Tuning a minibinder against the nitrite reductase subunit NirD

The binder covered a surface of strands and loops on NirD, the small subunit of nitrite reductase from Gammaproteobacteria. Along this surface, leucines, valines, prolines and aromatic rings lay among charged aspartates and arginines. All structures and binding changes described here were computational predictions, not observations.

The target sequence, possibly one domain of the protein, was: MKARTRWDAVCSVADLVPDSGIAVWTEDGPVAVFYLPDRLPALFAISHTDPFSGSNVLARGITGDLKGEPVVASPLYKQHFSLRSGQCLEDETVQVKVYPVLLDDDQIRLEIPVAQAAVAA

The starting minibinder, 70 residues long, was: QFLPFVYPMTEEQKEEFYENLYKNPEYRKLLEKNYKYYSPLEKEFLDKYFSTDFKSKEEVRELYEKFQKR

The predicted pose of the binder on its target:
């Protein structure tokens, strides 16, 4: 059974920065939303938290392309994370959470896990 | 309602996405409504998509994947 989710509006299109990330808050924690206008689709979202430092920094990382893979390099330790899978390229045992993302009108929405509400509550 | 250009998609979601692009008029309305907010590459794809009379879902998939790989 899949966990319940919902689509939360987290920012507007006007907040996006080409070839860069922005940090947004969600109930699942901070998320980095990246806008890569040369890609289809152009939006990617991963956890904002660098798993090696525990610091909320990944939206400030430098985006790039490694052999066709869209990546972000952490500004702290320079590990690269795939924006598609969240996989760390330097350490296959490490992966950051990836969030489905879409544009709805002028709003950017993320699919966020929701705690299961008690049905009888 | 499933909205277009979600990433990532499961394989099941991709099949639904291509089916909606091919046959779902509400999906086309959403794409038209949101058009001004899409990226330049997304707009290039949509320009071709709106101007093409597709004969099959496969043709839609092929167009989309061509733009993804550019």
């Amino acid at each position: 059974m899949k966990a319940r989710t919902r689509w939360d509006a987290v920012c507007s299109v006007a907040d996006l920065v080409p070839d860069s990330g922005i940090a947004v808050w969600t109930e699942d924690g901070p998320v980095a939303v990246f806008y890569l206008p040369d890609r289809l689709p152009a939006l990617f979202a991963i956890s904002h938290t660098d798993p090696f430092s525990g610091s909320n920094v990944l939206a400030r990382g430098i985006t790039g392309d490694l052999k066709g893979e869209p990546v972000v390099a952490s500004p702290l330790y320079k590990q690269h994370f795939s924006l598609r899978s969240g996989q760390c390229l330097e350490d296959e045992t490490v992966q950051v959470k990836v969030y489905p993302v879409l544009l709805d009108d002028d709003q950017i929405r993320l699919e966020i896990p929701v705690a299961q509400a008690a049905v009888a509550a | 309602q499933f909205l277009p250009f979600v990433y990532p998609m499961t394989e099941e979601q991709k099949e639904e996405f291509y089916e909606n692009l091919y046959k779902n008029p509400e999906y086309r309305k959403l794409l038209e409504k949101n058009y001004k907010y899409y990226s330049p590459l997304e707009k290039e794809f949509l320009d071709k998509y709106f101007s093409t009379d597709f004969k099959s879902k496969e043709e839609v998939r092929e167009l989309y994947e061509k733009f993804q790989k550019r």

Each step mutated the baseline, meaning the best design so far, and was judged against it.

As a result of mutating tyrosine 37 to lysine, predicted affinity fell sharply in step 1. From the binder's second helix, Tyr37 had rested against the target's Val13, Leu103, Asp105 and Asp106. Lysine formed salt bridges with both aspartates but lost Val13, suggesting that charge pairing could not replace the ring's packing.

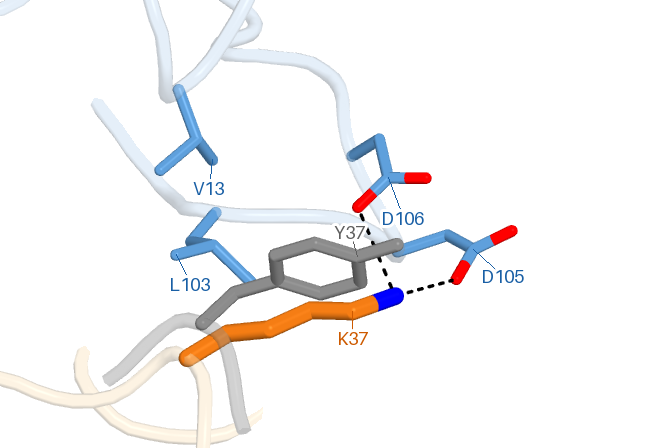
Tyrosine 37 (gray) to lysine (orange), with target Val13, Leu103, Asp105 and Asp106 in blue. These views use one predicted model apiece and draw its polar contacts as dashes; a bond that most other predictions lack is treated as absent in the text.

Step 2 combined tyrosine 37 to arginine with tyrosine 64 to isoleucine, and the modelled association seemed to deteriorate greatly. Arginine paired with the target's Asp106 but also missed Val13. In the binder's fourth helix, isoleucine only grazed target Leu40, where tyrosine had packed. Either loss could have been responsible.

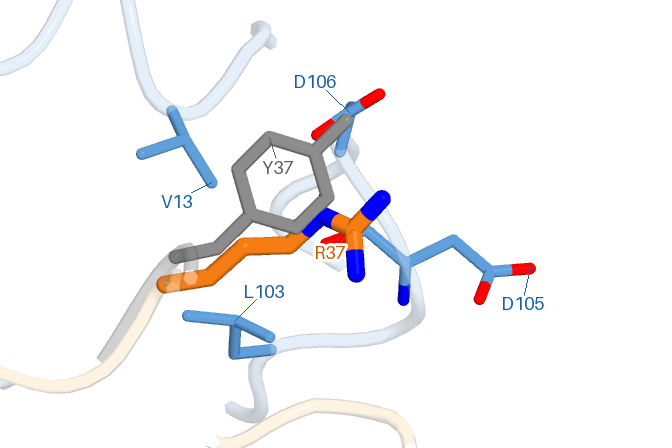
Tyrosine 37 to arginine, with target Val13, Leu103, Asp105 and Asp106.

In step 3, the predicted effect of proline 8 to phenylalanine plus tyrosine 37 to aspartate was strongly negative. Pro8, in the binder's N-terminal loop, had lain against target Val98 and Pro100. The variant could not be placed reliably, so its contacts were unknown, although an aspartate facing the target's aspartates might well have been repelled.

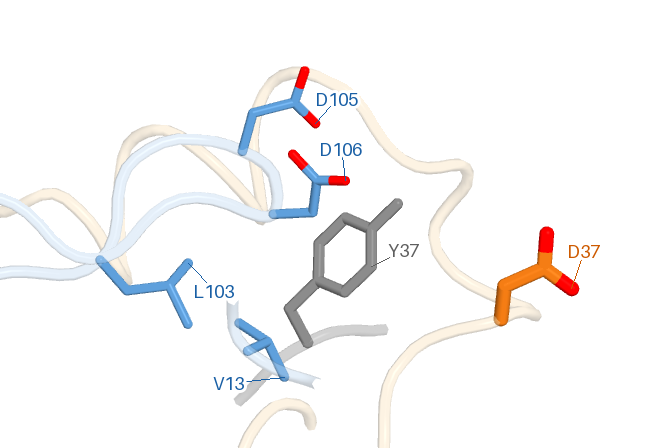
Tyrosine 37 to aspartate, overlaid on the earlier pose, with target Val13, Leu103, Asp105 and Asp106.

With tyrosine 37 changed to histidine in step 4, the binder roughly matched the baseline in predicted binding. Histidine kept the same packing partners, including target Val13, so another flat aromatic ring apparently served about as well. With no clear gain, tyrosine stayed.

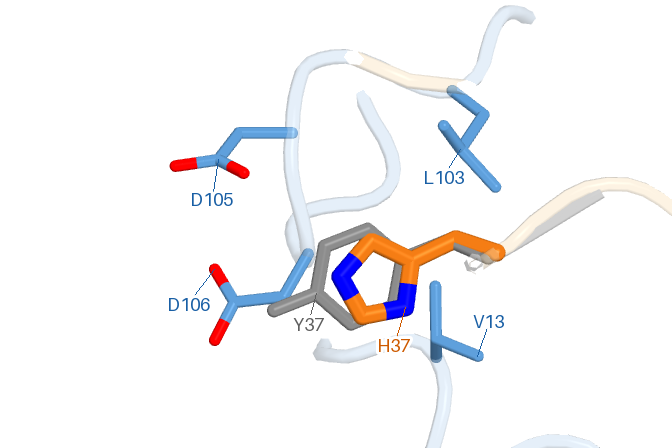
Tyrosine 37 to histidine, with target Val13, Leu103, Asp105 and Asp106.

As for tyrosine 7 to lysine, in step 5, the binder was predicted to bind far more loosely. This loop residue kept its backbone hydrogen bond to target Val101 and its contact with Pro41, but no longer lay against target Phe44 and Arg84. The ring probably suited those flat side chains better than a flexible chain sharing arginine's positive charge.

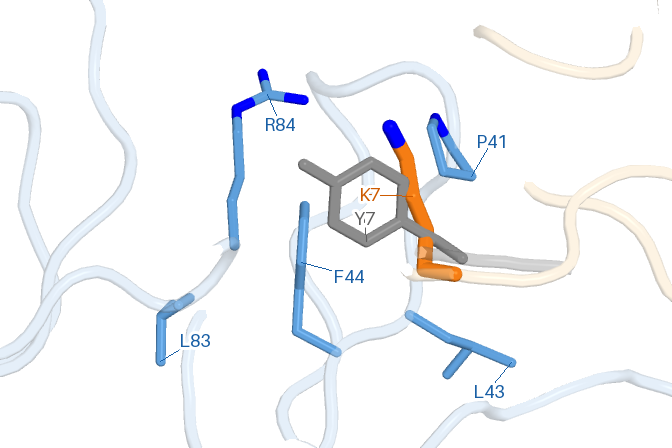
Tyrosine 7 to lysine, with target Pro41, Phe44 and Arg84.

As a result of phenylalanine 5 to leucine and valine 6 to glutamate, computed affinity decreased in step 6. The binder's Phe5 had packed against target Leu40, and its Val6 against target Trp7 and Leu102. Both replacements only skimmed the surface. Lost nonpolar packing was a likely cause, though neither mutation was tested alone.

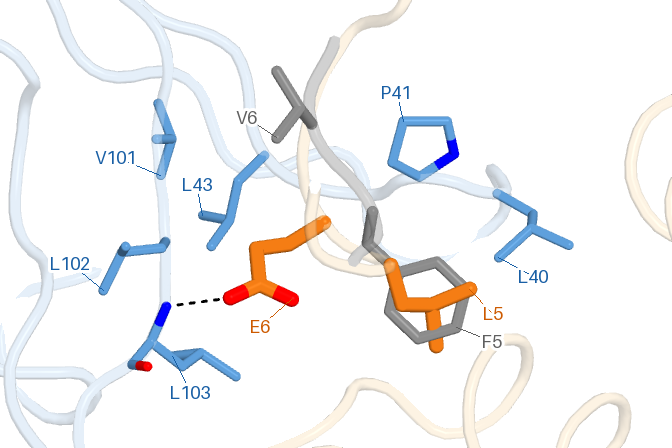
Phenylalanine 5 to leucine and valine 6 to glutamate, old binder overlaid on the new pose, with target Leu40, Pro41 and Leu102.

With proline 40 to tyrosine and phenylalanine 67 to glutamine, in step 7, the modelled association appeared to weaken severely. These positions, in the binder's third and fourth helices, hardly met the target before or after, so the contacts did not explain the result.

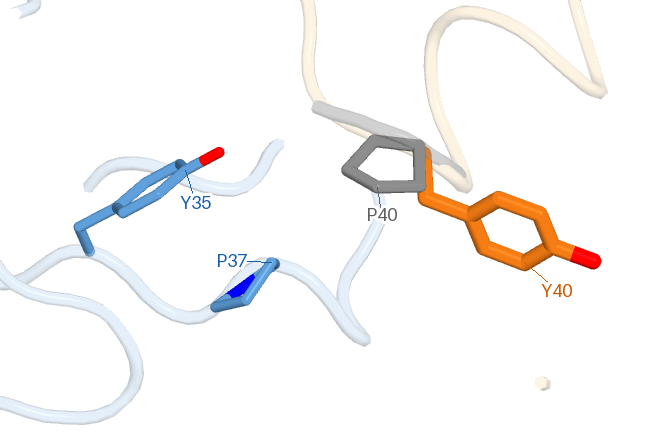
Proline 40 to tyrosine, with target Tyr35 and Pro37.

The effect of tyrosine 37 to leucine on predicted binding was negative in step 8. Leucine packed against target Leu103 and Asp106 but gave up Val13 and Asp105, and the binder's Tyr38 lost target Leu103. Leucine cost less than lysine had, but only the aromatic residues had reached Val13, which may explain their advantage.

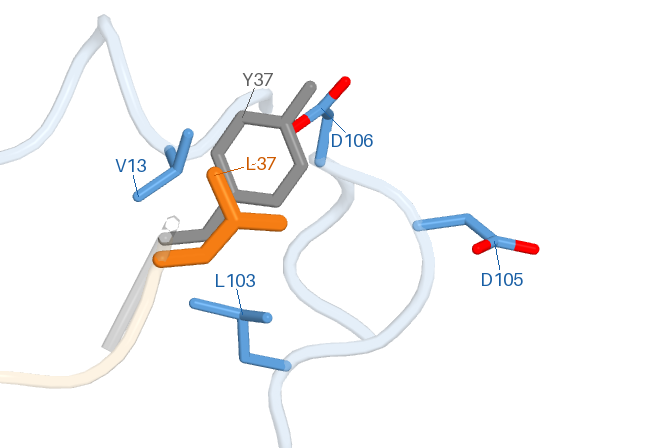
Tyrosine 37 to leucine, with target Val13, Leu103, Asp105 and Asp106.

With valine 6 to leucine and arginine 70 to phenylalanine in place, the binder of step 9 was predicted to outperform the baseline. The longer leucine kept target Trp7 and Leu102 and also reached Pro100. At the binder's C-terminus, arginine had merely brushed target Asp38, whereas phenylalanine settled against target Phe44 and Arg84, the patch already used by the binder's Tyr7.

Elsewhere, the binder's Lys33 gained a salt bridge to target Asp105, while its Asn34 and Tyr37 slipped off target Leu103. Both mutations added packing, so neither could take sole credit. Both were carried forward in the new baseline.

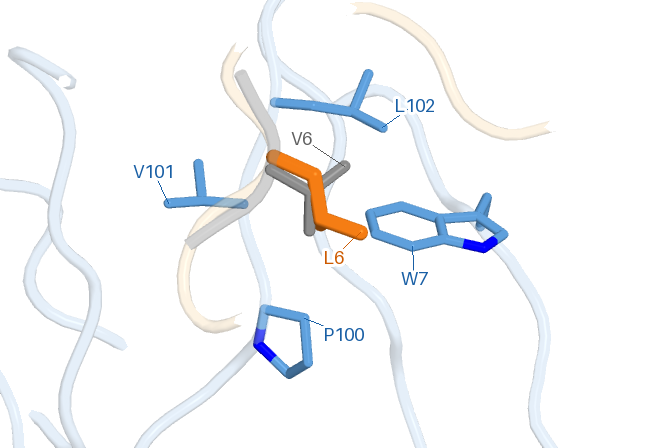
Valine 6 to leucine, with target Trp7, Pro100, Val101 and Leu102.

Step 10 changed leucine 41 to arginine, and the binder was predicted to bind more tightly. From the third helix, arginine kept the packing against target Asp38, Arg39 and Leu40 and added a backbone hydrogen bond to target Pro37. The binder's Ser39 also bonded to that proline's backbone, and its Gln68 and Lys69 met target Leu40 and Arg39, respectively. No salt bridge appeared, so the benefit may have come from better seating of this target loop. Arg41 joined the baseline.

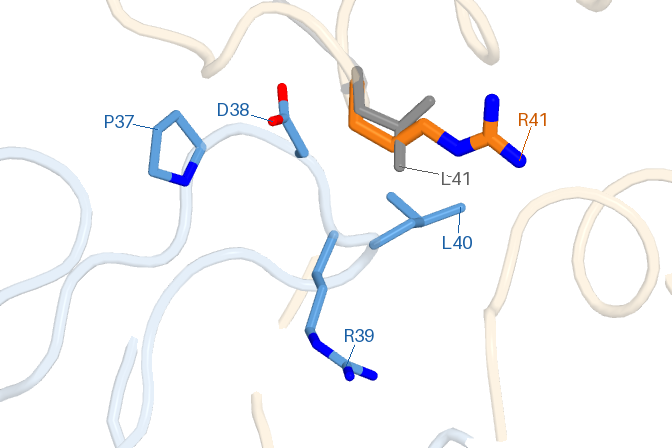
Leucine 41 to arginine, with target Pro37, Asp38, Arg39 and Leu40.

As a result of serine 39 to isoleucine, expected affinity dropped steeply in step 11. The serine, just before the binder's third helix, had fitted against target Tyr35 and Pro37 and hydrogen-bonded to the latter. No dependable pose emerged for the variant, but a bulky, branched side chain without a hydroxyl plausibly spoiled both the fit and the bond.

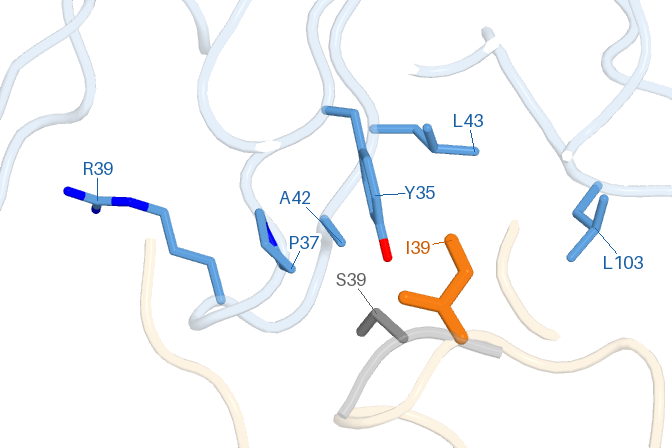
Serine 39 to isoleucine, with target Tyr35, Pro37 and Ala42.

With glutamine 68 to leucine, in step 12, the computed association seemed to worsen. Glutamine had packed against target Leu40 from the binder's tail, while leucine made only glancing contact. The tail gained backbone hydrogen bonds to the target, but its Phe70 traded target Phe44 for Pro41, apparently a poor exchange.

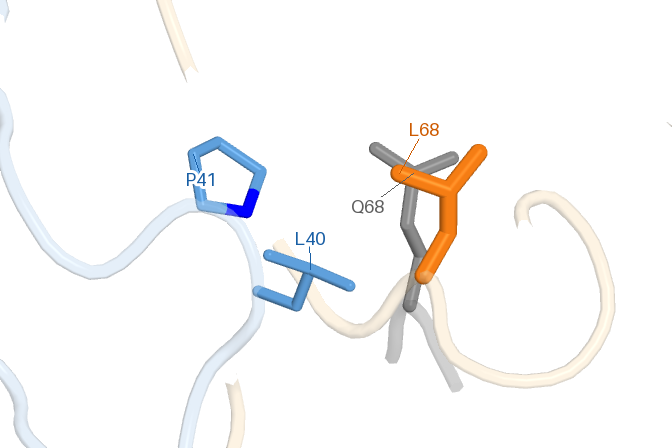
Glutamine 68 to leucine, with target Leu40 and Pro41.

In step 13, the effect of phenylalanine 5 to valine with asparagine 34 to tyrosine on predicted binding was heavily negative. The short valine no longer reached target Leu40. In the second helix, tyrosine leaned on target Asp105 without asparagine's hydrogen bond, and the binder's Lys33 lost its salt bridge there. The damage could have come from either site.

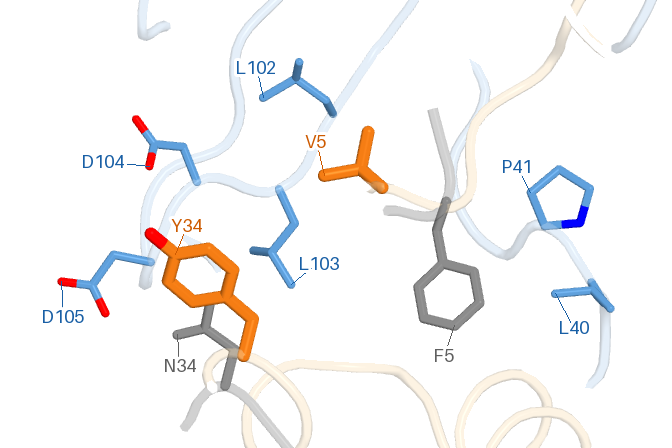
Phenylalanine 5 to valine and asparagine 34 to tyrosine, with target Leu40, Leu102 and Asp105.

With leucine 6 to valine and tyrosine 7 to leucine in place, the binder of step 14 fell far short of the baseline in predicted binding. Valine surrendered target Pro100. Leucine at position 7 kept the backbone bond and still touched target Pro41 and Phe44, but lost the packing and hydrogen bond with target Arg84. Lysine had also lost Arg84, hinting that this contact mattered, though here the mutations were not separated.

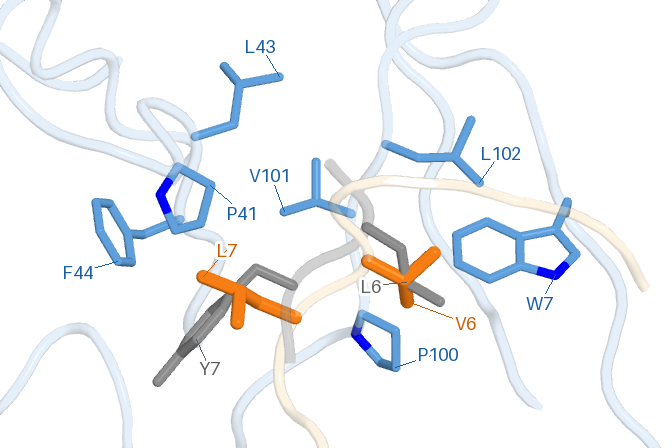
Leucine 6 to valine and tyrosine 7 to leucine, with target Trp7, Pro41, Phe44 and Pro100.

As for phenylalanine 70 to glutamine, in step 15, the binder was expected to hold the target more loosely. Glutamine found no lasting contact where the ring had covered target Phe44 and Arg84, and the binder's Tyr7 lost its hydrogen bond to that arginine. Because this mutation came alone, it supported a contribution from Phe70 itself.

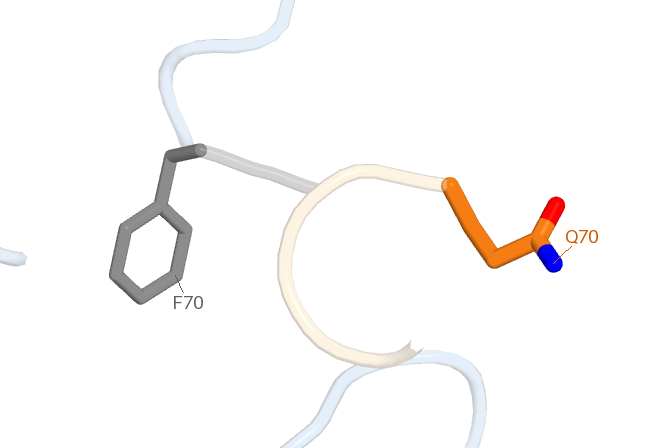
Phenylalanine 70 to glutamine, old binder overlaid on the new pose, with no target residue near enough to draw.

As a result of phenylalanine 45 to methionine, modelled affinity declined in step 16. Both side chains packed against target Leu40 from the third helix, so that contact alone did not explain the difference. However, the binder's Phe70 again moved from target Phe44 to Pro41, suggesting that the rigid ring at position 45 helped position the tail.

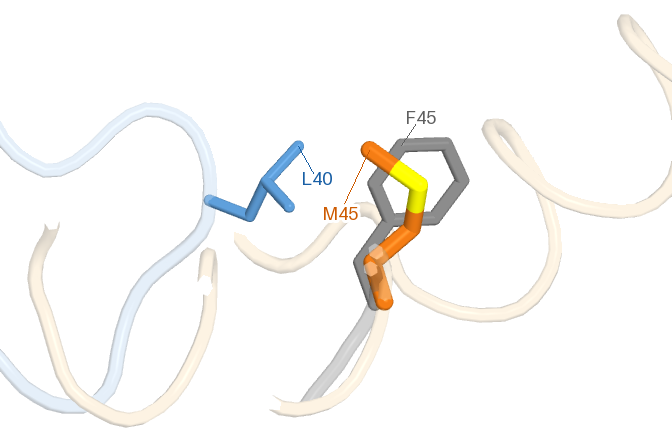
Phenylalanine 45 to methionine, with target Leu40.

With leucine 3 to isoleucine and phenylalanine 70 to glutamine, in step 17, the predicted association seemed to deteriorate. Near the N-terminus, isoleucine kept target Leu102 but lost Asp104. Glutamine bonded to the backbone of target Asp38 and left target Phe44 and Arg84. Since that mutation had already been unfavorable alone, the isoleucine's own effect remained unclear.

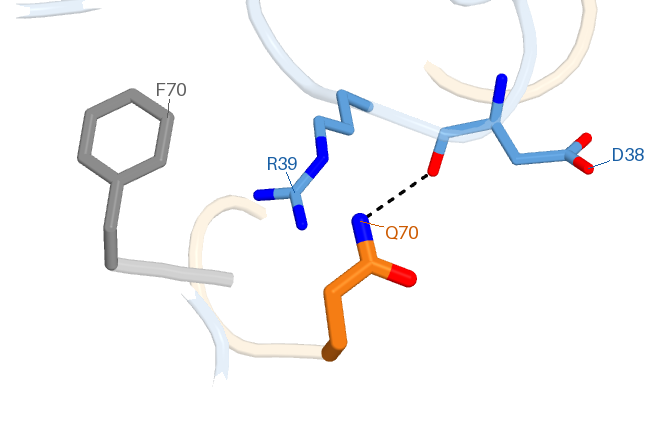
Phenylalanine 70 to glutamine, old binder overlaid on the new pose, with target Asp38 and Arg39.

The best design was therefore that of step 10, carrying valine 6 to leucine, leucine 41 to arginine and arginine 70 to phenylalanine. It was predicted to bind far better than the starting design, and its interface was modelled with confidence.

Its sequence was: QFLPFLYPMTEEQKEEFYENLYKNPEYRKLLEKNYKYYSPREKEFLDKYFSTDFKSKEEVRELYEKFQKF

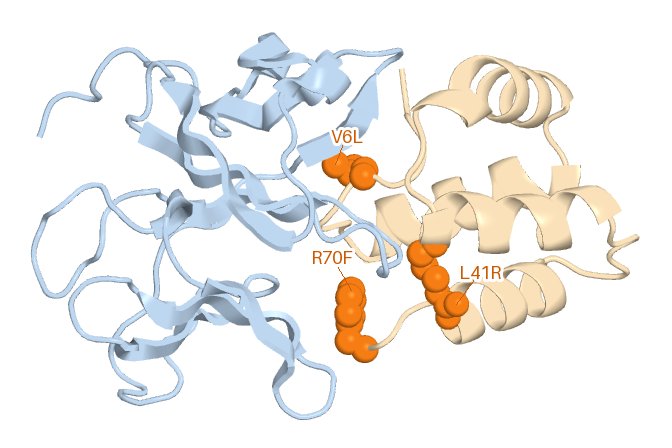
The final complex, with the target pale blue, the binder pale orange and the mutated side chains as orange spheres.

Overall, the predictions favored nonpolar and aromatic packing from both ends of the binder. Leu3, Leu6 and Pro8 covered the surface around target Pro100 and Leu102, while the rings of the binder's Tyr7 and Phe70 shared target Phe44 and Arg84, with Tyr7 also bonding to the target's backbone. Target Leu40 was surrounded by the binder's Phe5, Glu42, Phe45, Tyr64 and Gln68, and the same target loop was best served by a small serine at binder position 39 and arginine at 41. In the second helix, the predictions favored tyrosine or histidine at 37, reaching target Val13, while the binder's Lys33 and Asn34 supplied polar partners for target Asp105.

They disfavored exchanging interface rings for charged, polar or aliphatic side chains, even when salt bridges resulted, as well as placing isoleucine at 39 or leucine at 68. New hydrogen bonds from the tail did not rescue predicted binding when the binder's Phe70 moved off target Phe44.